Engineer: The target is NADH-quinone oxidoreductase subunit C from Acidobacteriota, possibly just one domain of it.

Target sequence: MKQIMSLLTKYFADSIEFQEGLRGDTFLILKDPSKIVEVLQLLKENGFNMLIDLTAVHYPHREYKFEIIYNMLSMEPLLRLIVKVPMKEDWPEIDSVTSLYKTANWYEREVYDMFGVRFKNHPNLKRILMWEGFKGHPLRKEYPLEGDNLHCHD

Starting minibinder: QSELTIEIAEALEQLQLALILAMEEKVEKSPEGEKIEVRQQLRRRIKQIIISLAAYFSEELKKQK

Folding the sequences together gives this model.
């Protein structure tokens, strides 16, 4: 872990910050979203061959309203690194990492569908759970629970 | 990282993709009001399966050294 943290700090210095989680997880906070592909490329080159989860959290009352979360796994040695990307915009946009991890294709579509986060250069960014004409993003905190049925048309 | 480690990681990625596709089929067949919850449950289970397999192979890779 310390070797990859030192390498990340060497290349991304002021753009990153490390935090320790309650369960011993290491969190990498990426302050510059435009560097996501570069960061994950470096991780992949250094043994983090697996993206085991990609999701988002919506914080409607914070300055940084969305946090995109990449769960990275290495087997040799066995390490987890959670990359968090705070986003300020109400409708955030970030580069797709499908060029690095095939599983990102499906996870990015789900995040787009559920939260409205757009992924630049995704080969097929379409809704996967809600139908294409569905209005709204059901995992946003302001999404109206009673109004959801009015938008489904099924 | 060894060639064997890279091969195992690629195999686990393919397994993860296959499990995701199976999850999508299950979600599609679920009642509309349950689809989001079913998907979230299955996502957690897929993650647990992949982590468990990665941990298993991490230990086996140590034996190869």
């Amino acid at each position: 872990m310390k070797q990859i943290m030192s390498l990340l700090t060497k290349y991304f210095a002021d753009s990153i910050e490390f935090q320790e989680g309650l369960r011993g997880d290491t969190f990498l906070i990426l302050k510059d979203p435009s560097k996501i592909v570069e960061v994950l490329q470096l991780l992949k080159e250094n043994g983090f061959n697996m993206l085991i989860d990609l999701t988002a959290v919506h914080y409607p009352h914070r300055e940084y309203k969305f946090e995109i979360i990449y769960n990275m796994l290495s087997m040799e040695p066995l390490l987890r690194l959670i990359v968090k990307v705070p986003m300020k915009e109400d409708w955030p946009e970030i580069d797709s990492v499908t060029s690095l991890y095939k599983t990102a294709n499906w996870y990015e579509r789900e995040v787009y569908d559920m939260f409205g986060v757009r992924f630049k250069n995704h080969p097929n960014l379409k809704r996967i759970l809600m139908w294409e004409g569905f209005k709204g993003h059901p995992l946003r905190k302001e999404y109206p629970l009673e109004g959801d049925n009015l938008h489904c048309h099924d | 990282q060894s060639e064997l480690t890279i091969e195992i990681a690629e195999a686990l990625e393919q397994l993860q993709l296959a499990l995701i596709l199976a999850m999508e089929e299950k979600v599609e067949k679920s009642p509309e009001g349950e689809k989001i919850e079913v998907r979230q449950q299955l996502r957690r289970r897929i993650k647990q399966i992949i982590i468990s397999l990665a941990a298993y192979f991490s230990e086996e890779l140590k034996k190869q050294k």

Analyst: Every structure and binding effect here comes from prediction, so each is a plausible estimate rather than a measurement.

Engineer: The first design changes binder Thr5 to Lys and Arg39 to Lys. Thr5 hydrogen-bonds to target Glu76, while Arg39 forms a salt bridge with target Glu110 and lies against Ile128. What happens?

Analyst: It is predicted to bind more weakly, so the starting design remains the baseline. Lys5 bonds to the Glu76 backbone, and Lys39 keeps the salt bridge but trades Ile128 for Leu129. Hydrogen bonds from binder Gln1 and Glu13 disappear, which may contribute.

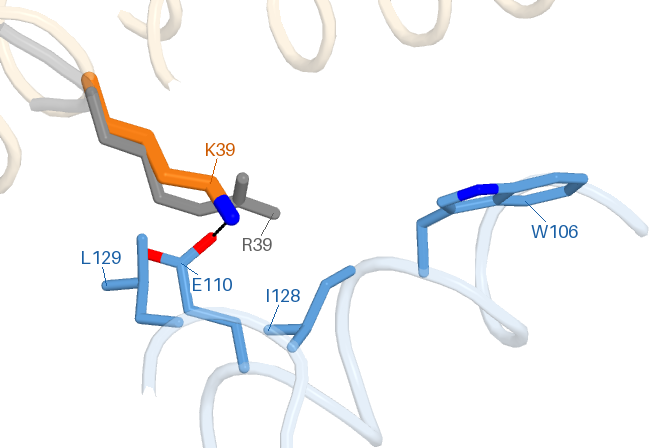
Arg39 to Lys beside target Trp106, Glu110, Ile128 and Leu129, with the old side chain gray, the new one orange and the target's residues blue. Dashes in these pictures mark polar contacts in a single prediction; only those that persist from model to model count as bonds in the text.

Engineer: What about Ala9 to Met, Gln14 to Tyr and Arg43 to Leu? On the target, Ala9 touches Asn49, Gln14 grazes Lys102, and Arg43 bridges Asp53 and Glu110 while bonding to the Leu54 backbone.

Analyst: The calculation strongly disfavors this and finds no reliable binding arrangement. Leucine cannot balance the acidic pair, a likely cost, though the other mutations could matter too.

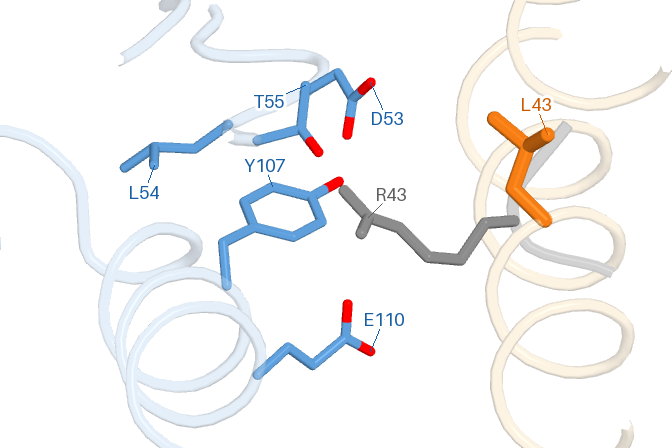
Arg43 to Leu near target Asp53, Leu54, Tyr107 and Glu110.

Engineer: Suppose Ala9, beside target Asn49, goes to Ser, and Arg43, between the target's acids, goes to Lys.

Analyst: That is predicted to boost binding, and both mutations enter the baseline. Ser9 still touches Asn49, and Lys43 preserves arginine's salt bridges and backbone bond. Binder Leu17 and Glu24 pick up target Trp106 and Ile128, respectively, but the contacts don't clearly explain the gain.

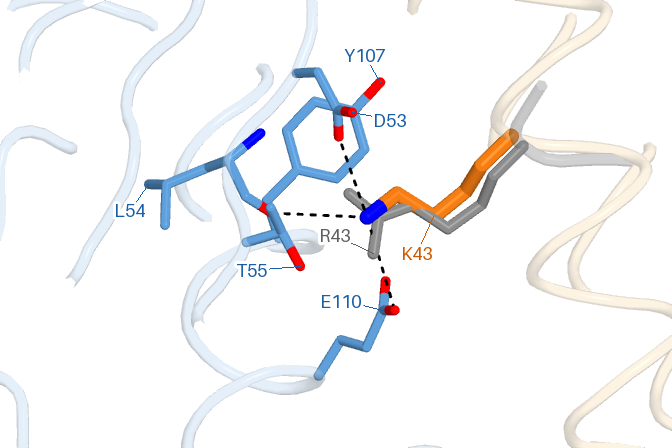
Arg43 to Lys among target Asp53, Leu54, Tyr107 and Glu110.

Engineer: Next come Arg39 to Phe and Ala54 to Thr in the second helix. Arg39 pairs with target Glu110 and touches Ile128 and Leu129, while Ala54 rests on target Met75.

Analyst: This design is predicted to bind more tightly and becomes the baseline. Phe39 gives up the salt bridge but lies against Glu110 and Leu129, and Thr54 adds target Leu73. Covering nonpolar surface may be worth more here than an ion pair, which must compete with water.

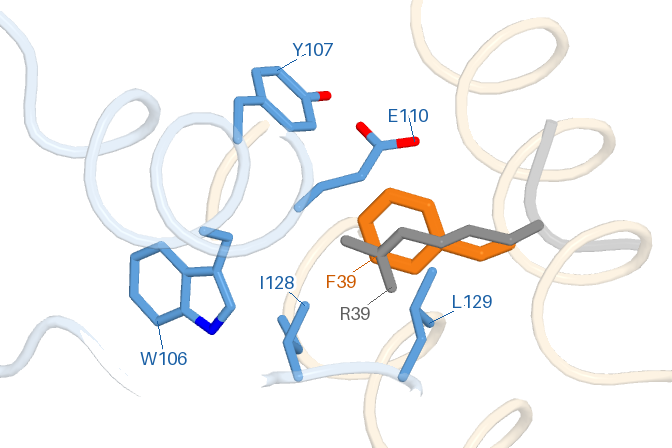
Arg39 to Phe near target Tyr107, Glu110, Ile128 and Leu129.

Engineer: And Ile50 to Met with Thr54 to Ala? Ile50 touches target Ile52, and Thr54 touches target Leu73 and Met75.

Analyst: Predicted binding is essentially unchanged, so the baseline stands. The new methionine meets the target's own Met50, and Ala54 keeps only Leu73. This hints that Phe39 matters more than Thr54, unless the methionine is compensating.

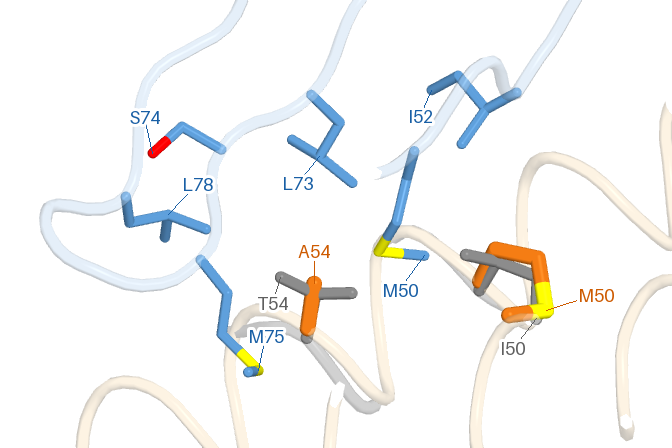
Thr54 to Ala and Ile50 to Met facing target Met50, Ile52, Leu73 and Met75.

Engineer: Take Gln1 to Arg, Gln16 to Lys and Ile46 to Leu. Gln1 bonds to target Asn49, Gln16 sits against target Met50 and Thr103 while bonding to the Leu51 backbone, and Ile46 skims target Tyr107.

Analyst: Together they are predicted to diminish binding sharply. Arg1 loses Asn49, and Leu46 remains marginal. Lys16 bonds to Leu51 and Thr103, but may bring a charge into a sheltered site better suited to a neutral amide.

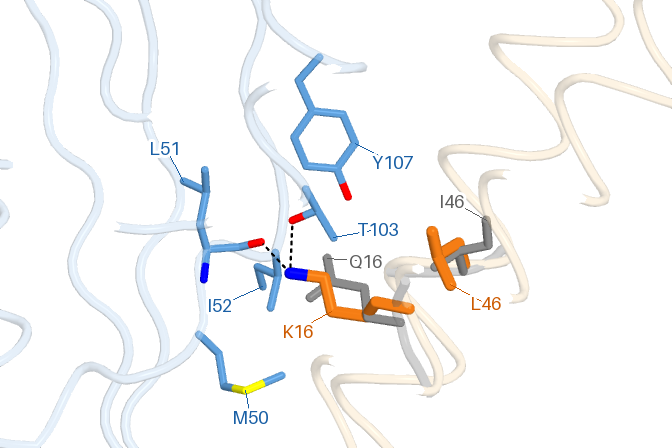
Gln16 to Lys and Ile46 to Leu near target Met50, Leu51, Thr103 and Tyr107.

Engineer: How do Thr5 to Ala, Leu17 to Val and Glu24 to Leu fare in the first helix? Thr5 bonds to target Glu76, Leu17 touches target Trp106, and Glu24 bonds to Trp106 and pairs with target Arg109.

Analyst: The calculation favors them, and all three join the baseline. Ala5 rests on Glu76, which now bonds to binder Ser2. Val17 touches target Lys102 and Trp106, and Leu24 covers Trp106 and Ile128. Nonpolar packing around the tryptophan plausibly outweighs the lost polar bonds, though no mutation is isolated.

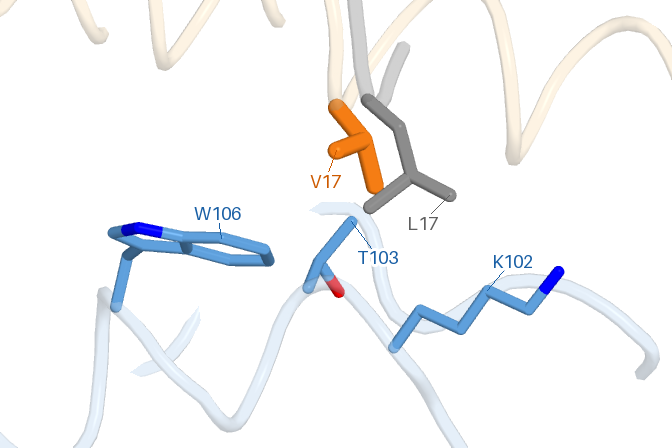
Leu17 to Val beside target Lys102, Thr103 and Trp106.

Engineer: Now Ser9 to Ala and Glu13 to Arg. Ser9 touches target Asn49, and Glu13 lies along target Lys102, bonding to its backbone.

Analyst: This is heavily disfavored, and the prediction settles on no dependable complex. Alanine at 9 is compatible with the starting pose, so suspicion falls on Arg13, which would put a positive charge beside the lysine.

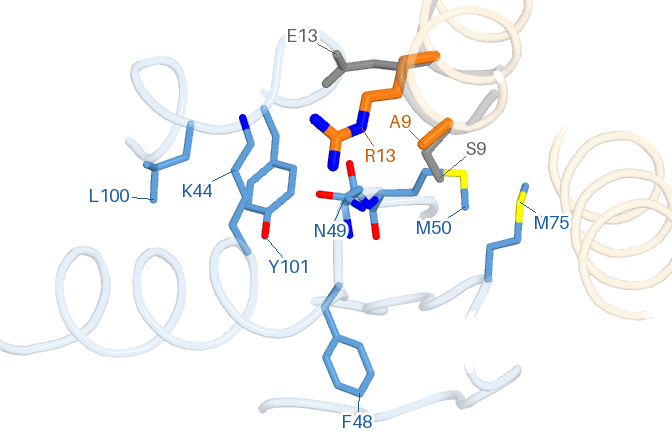
Glu13 to Arg and Ser9 to Ala, laid onto the earlier design's pose near target Asn49, Met50, Leu100 and Tyr101.

Engineer: What if Ser9 to Ala comes with Leu24 to Phe and Phe39 to Arg? On the target, Ser9 meets Asn49, Leu24 meets Trp106 and Ile128, and Phe39 meets Glu110 and Leu129.

Analyst: Weaker binding is predicted. Ala9 keeps Asn49, Phe24 adds Leu129, and Arg39 restores the Glu110 salt bridge. However, binder Ile36 loses target Met114 and Met130, so the neighboring packing may suffer.

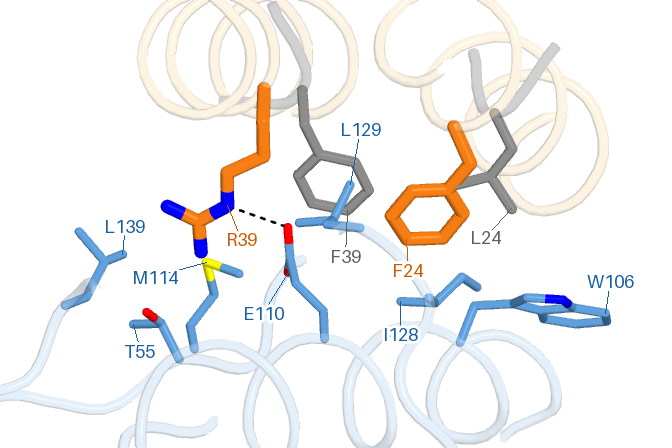
Phe39 to Arg and Leu24 to Phe near target Trp106, Glu110, Ile128 and Leu129.

Engineer: Another design combines Phe39 to Arg with Gly33 to Lys and Leu53 to Ala. Phe39 lies on target Glu110 and Leu129, while the others have no lasting target contact.

Analyst: It too is predicted to bind more weakly. Lys33 and Ala53 make no stable contact either, the salt bridge returns, and binder Ile36 again loses target Met114. That strengthens the case for phenylalanine at 39, although the other mutations could affect the binder's fold.

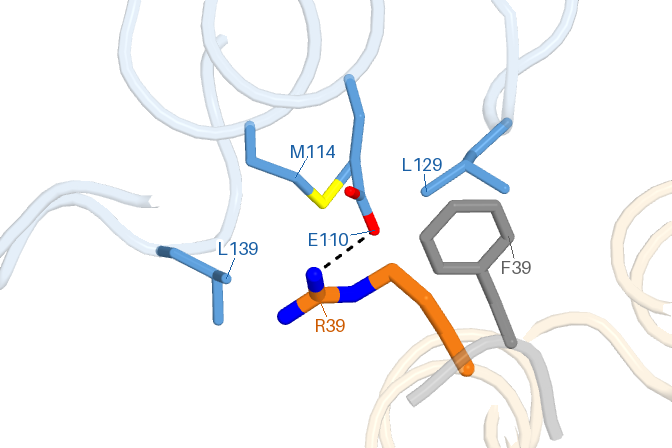
Phe39 to Arg near target Glu110, Met114, Leu129 and Leu139.

Engineer: Consider Leu21 to Val and Glu32 to Gln. Leu21 touches target Trp106, and Glu32 touches target Trp131.

Analyst: The calculation shows no real preference, and neither is kept. Val21 nearly loses Trp106, while Gln32 retains Trp131 and bonds to the target's Leu129 backbone. The effects may be small or may cancel.

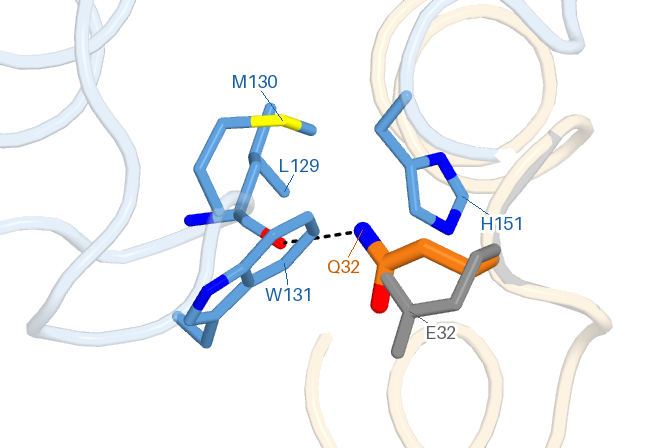
Glu32 to Gln beside target Leu129, Met130 and Trp131.

Engineer: What about Glu13 to Asp and Leu24 to Pro? Glu13 bonds to the target's Lys102 backbone, and Leu24 covers target Trp106 and Ile128.

Analyst: A large loss of binding is predicted, with no trustworthy placement of the binder. Aspartate may be too short for that bond, and proline, lacking a backbone NH, probably disrupts the helix. Either could be responsible.

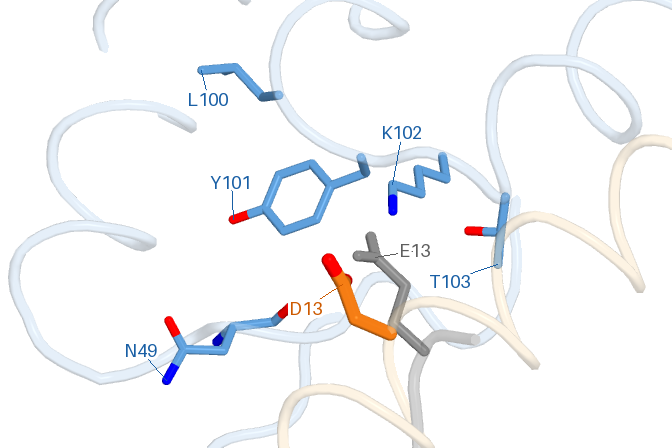
Glu13 to Asp, laid onto the earlier design's pose near target Tyr101, Lys102 and Thr103.

Engineer: Then Ile8 to Glu and Gln16 to Met. Ile8 rests on target Met75, while Gln16 touches target Thr103 and bonds to Tyr107 and the Ile52 backbone.

Analyst: The pair is predicted to bind far more weakly. The binder shifts, and neither new residue holds on to the target. Glutamate probably suits the greasy Met75 patch poorly, and methionine cannot replace glutamine's hydrogen bonds.

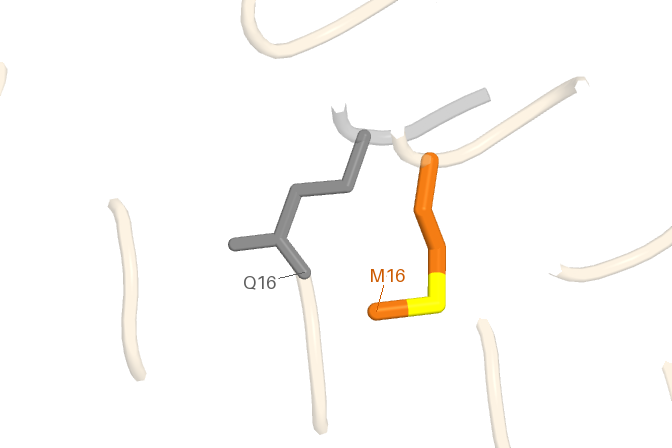
Gln16 to Met, with the old binder laid onto the new pose and no target residue close enough to draw.

Engineer: How about Ala5 to Thr with Thr54 to Ala? Ala5 touches target Glu76, and Thr54 touches target Met50, Leu73 and Met75.

Analyst: Predicted binding stays about level, and so the baseline is retained. Thr5 bonds to Glu76 and reaches Met75, while Ala54 keeps only Met75. Both positions seem to accept either small residue.

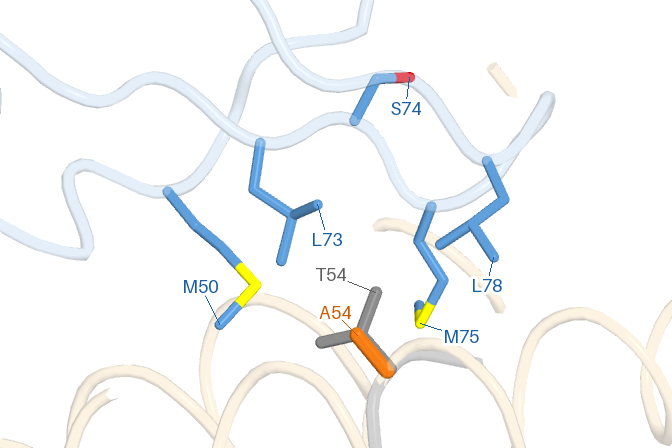
Thr54 to Ala near target Met50, Leu73 and Met75.

Engineer: Take Gln16 to Ile, Thr54 to Lys and Leu61 to Tyr. Gln16 bonds to target Ile52 and Tyr107, Thr54 sits among target Met50, Leu73 and Met75, and Leu61 also touches Met75.

Analyst: These are strongly disfavored by the calculation, which yields no credible bound structure. Isoleucine lacks the amide, and lysine would push a long, charged chain into a nonpolar patch. Both are plausible causes, and tyrosine's share is unknown.

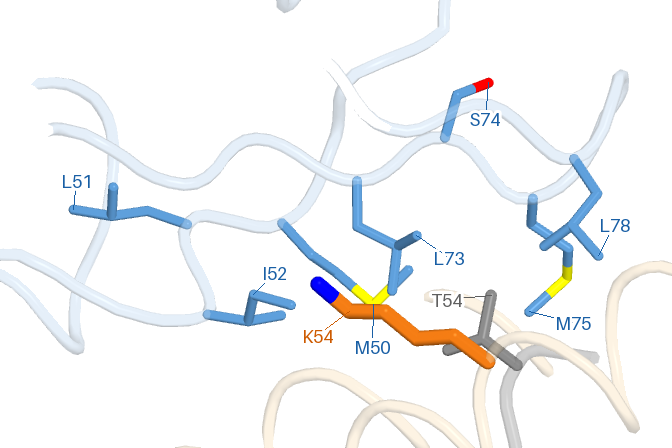
Thr54 to Lys, laid onto the earlier design's pose near target Met50, Leu73 and Met75.

Engineer: And Ala5 to Gly with Ile20 to Gln? Ala5 touches target Glu76, and Ile20 nestles against target Thr103, Trp106 and Tyr107.

Analyst: They are predicted to diminish binding. Gly5 makes only glancing contact and may loosen the helix. Gln20 keeps isoleucine's neighbors and bonds to the Thr103 backbone, but a polar group probably suits these aromatic rings less well.

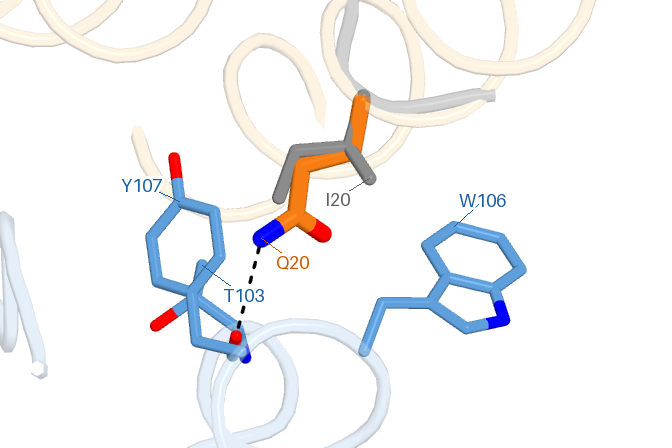
Ile20 to Gln against target Thr103, Trp106 and Tyr107.

Engineer: What do Val17 to Trp and Phe39 to Asn do? Val17 touches target Lys102 and Trp106, and Phe39 touches target Glu110 and Leu129.

Analyst: Much weaker binding is predicted, and the binder changes position. Trp17 trades Trp106 for target Thr103, and Asn39 bonds to Glu110. Binder Glu13 and Gln16 lose their bonds to the target backbone. The bulky tryptophan may pry the helix away, while asparagine offers less nonpolar surface.

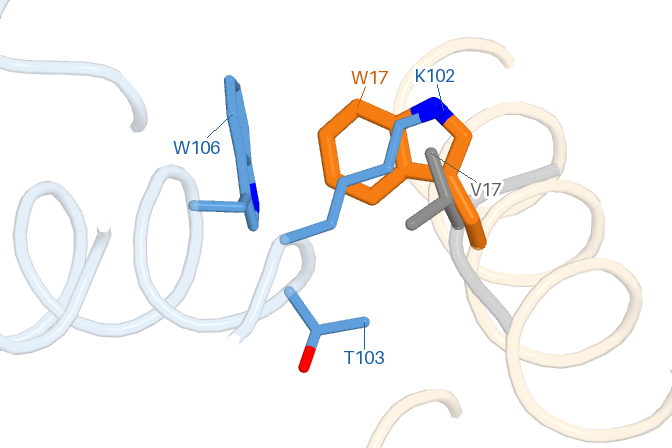
Val17 to Trp near target Lys102, Thr103 and Trp106.

Engineer: Which design is best overall?

Analyst: The baseline carrying Thr5 to Ala, Ala9 to Ser, Leu17 to Val, Glu24 to Leu, Arg39 to Phe, Arg43 to Lys and Ala54 to Thr. It is predicted to bind far more tightly than the start, with a confidently modelled interface.

Final sequence: QSELAIEISEALEQLQVALILAMLEKVEKSPEGEKIEVFQQLKRRIKQIIISLTAYFSEELKKQK

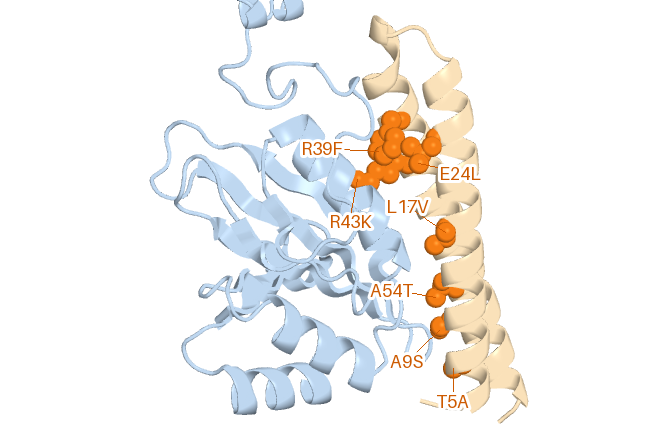
The whole final complex, with the target pale blue, the binder pale orange and side chains that differ from the start as orange spheres.

Engineer: So what does this target want from a binder?

Analyst: The predictions favor nonpolar packing around a few polar anchors, though each position's role is inferred from combined mutations. Binder Val17, Ile20 and Leu24 surround target Trp106, while Phe39 covers target Leu129 and Ile36 covers Met114. The target's Met75 patch suits hydrophobic residues at 8 and 61 and a small one at 54.

The favored anchors are Lys43 between target Asp53 and Glu110, backed by Lys47 at Asp53, a neutral Gln16 bonding to target Ile52 and Tyr107, and Glu13 reaching the target's Lys102 backbone.

The predictions argue against replacing Glu13 or Gln16, removing the positive charge at 43, or putting charge at 8 or 54. They also discourage great bulk at 17, proline at 24, and polar residues at 20 or 39, even when these add a hydrogen bond or salt bridge.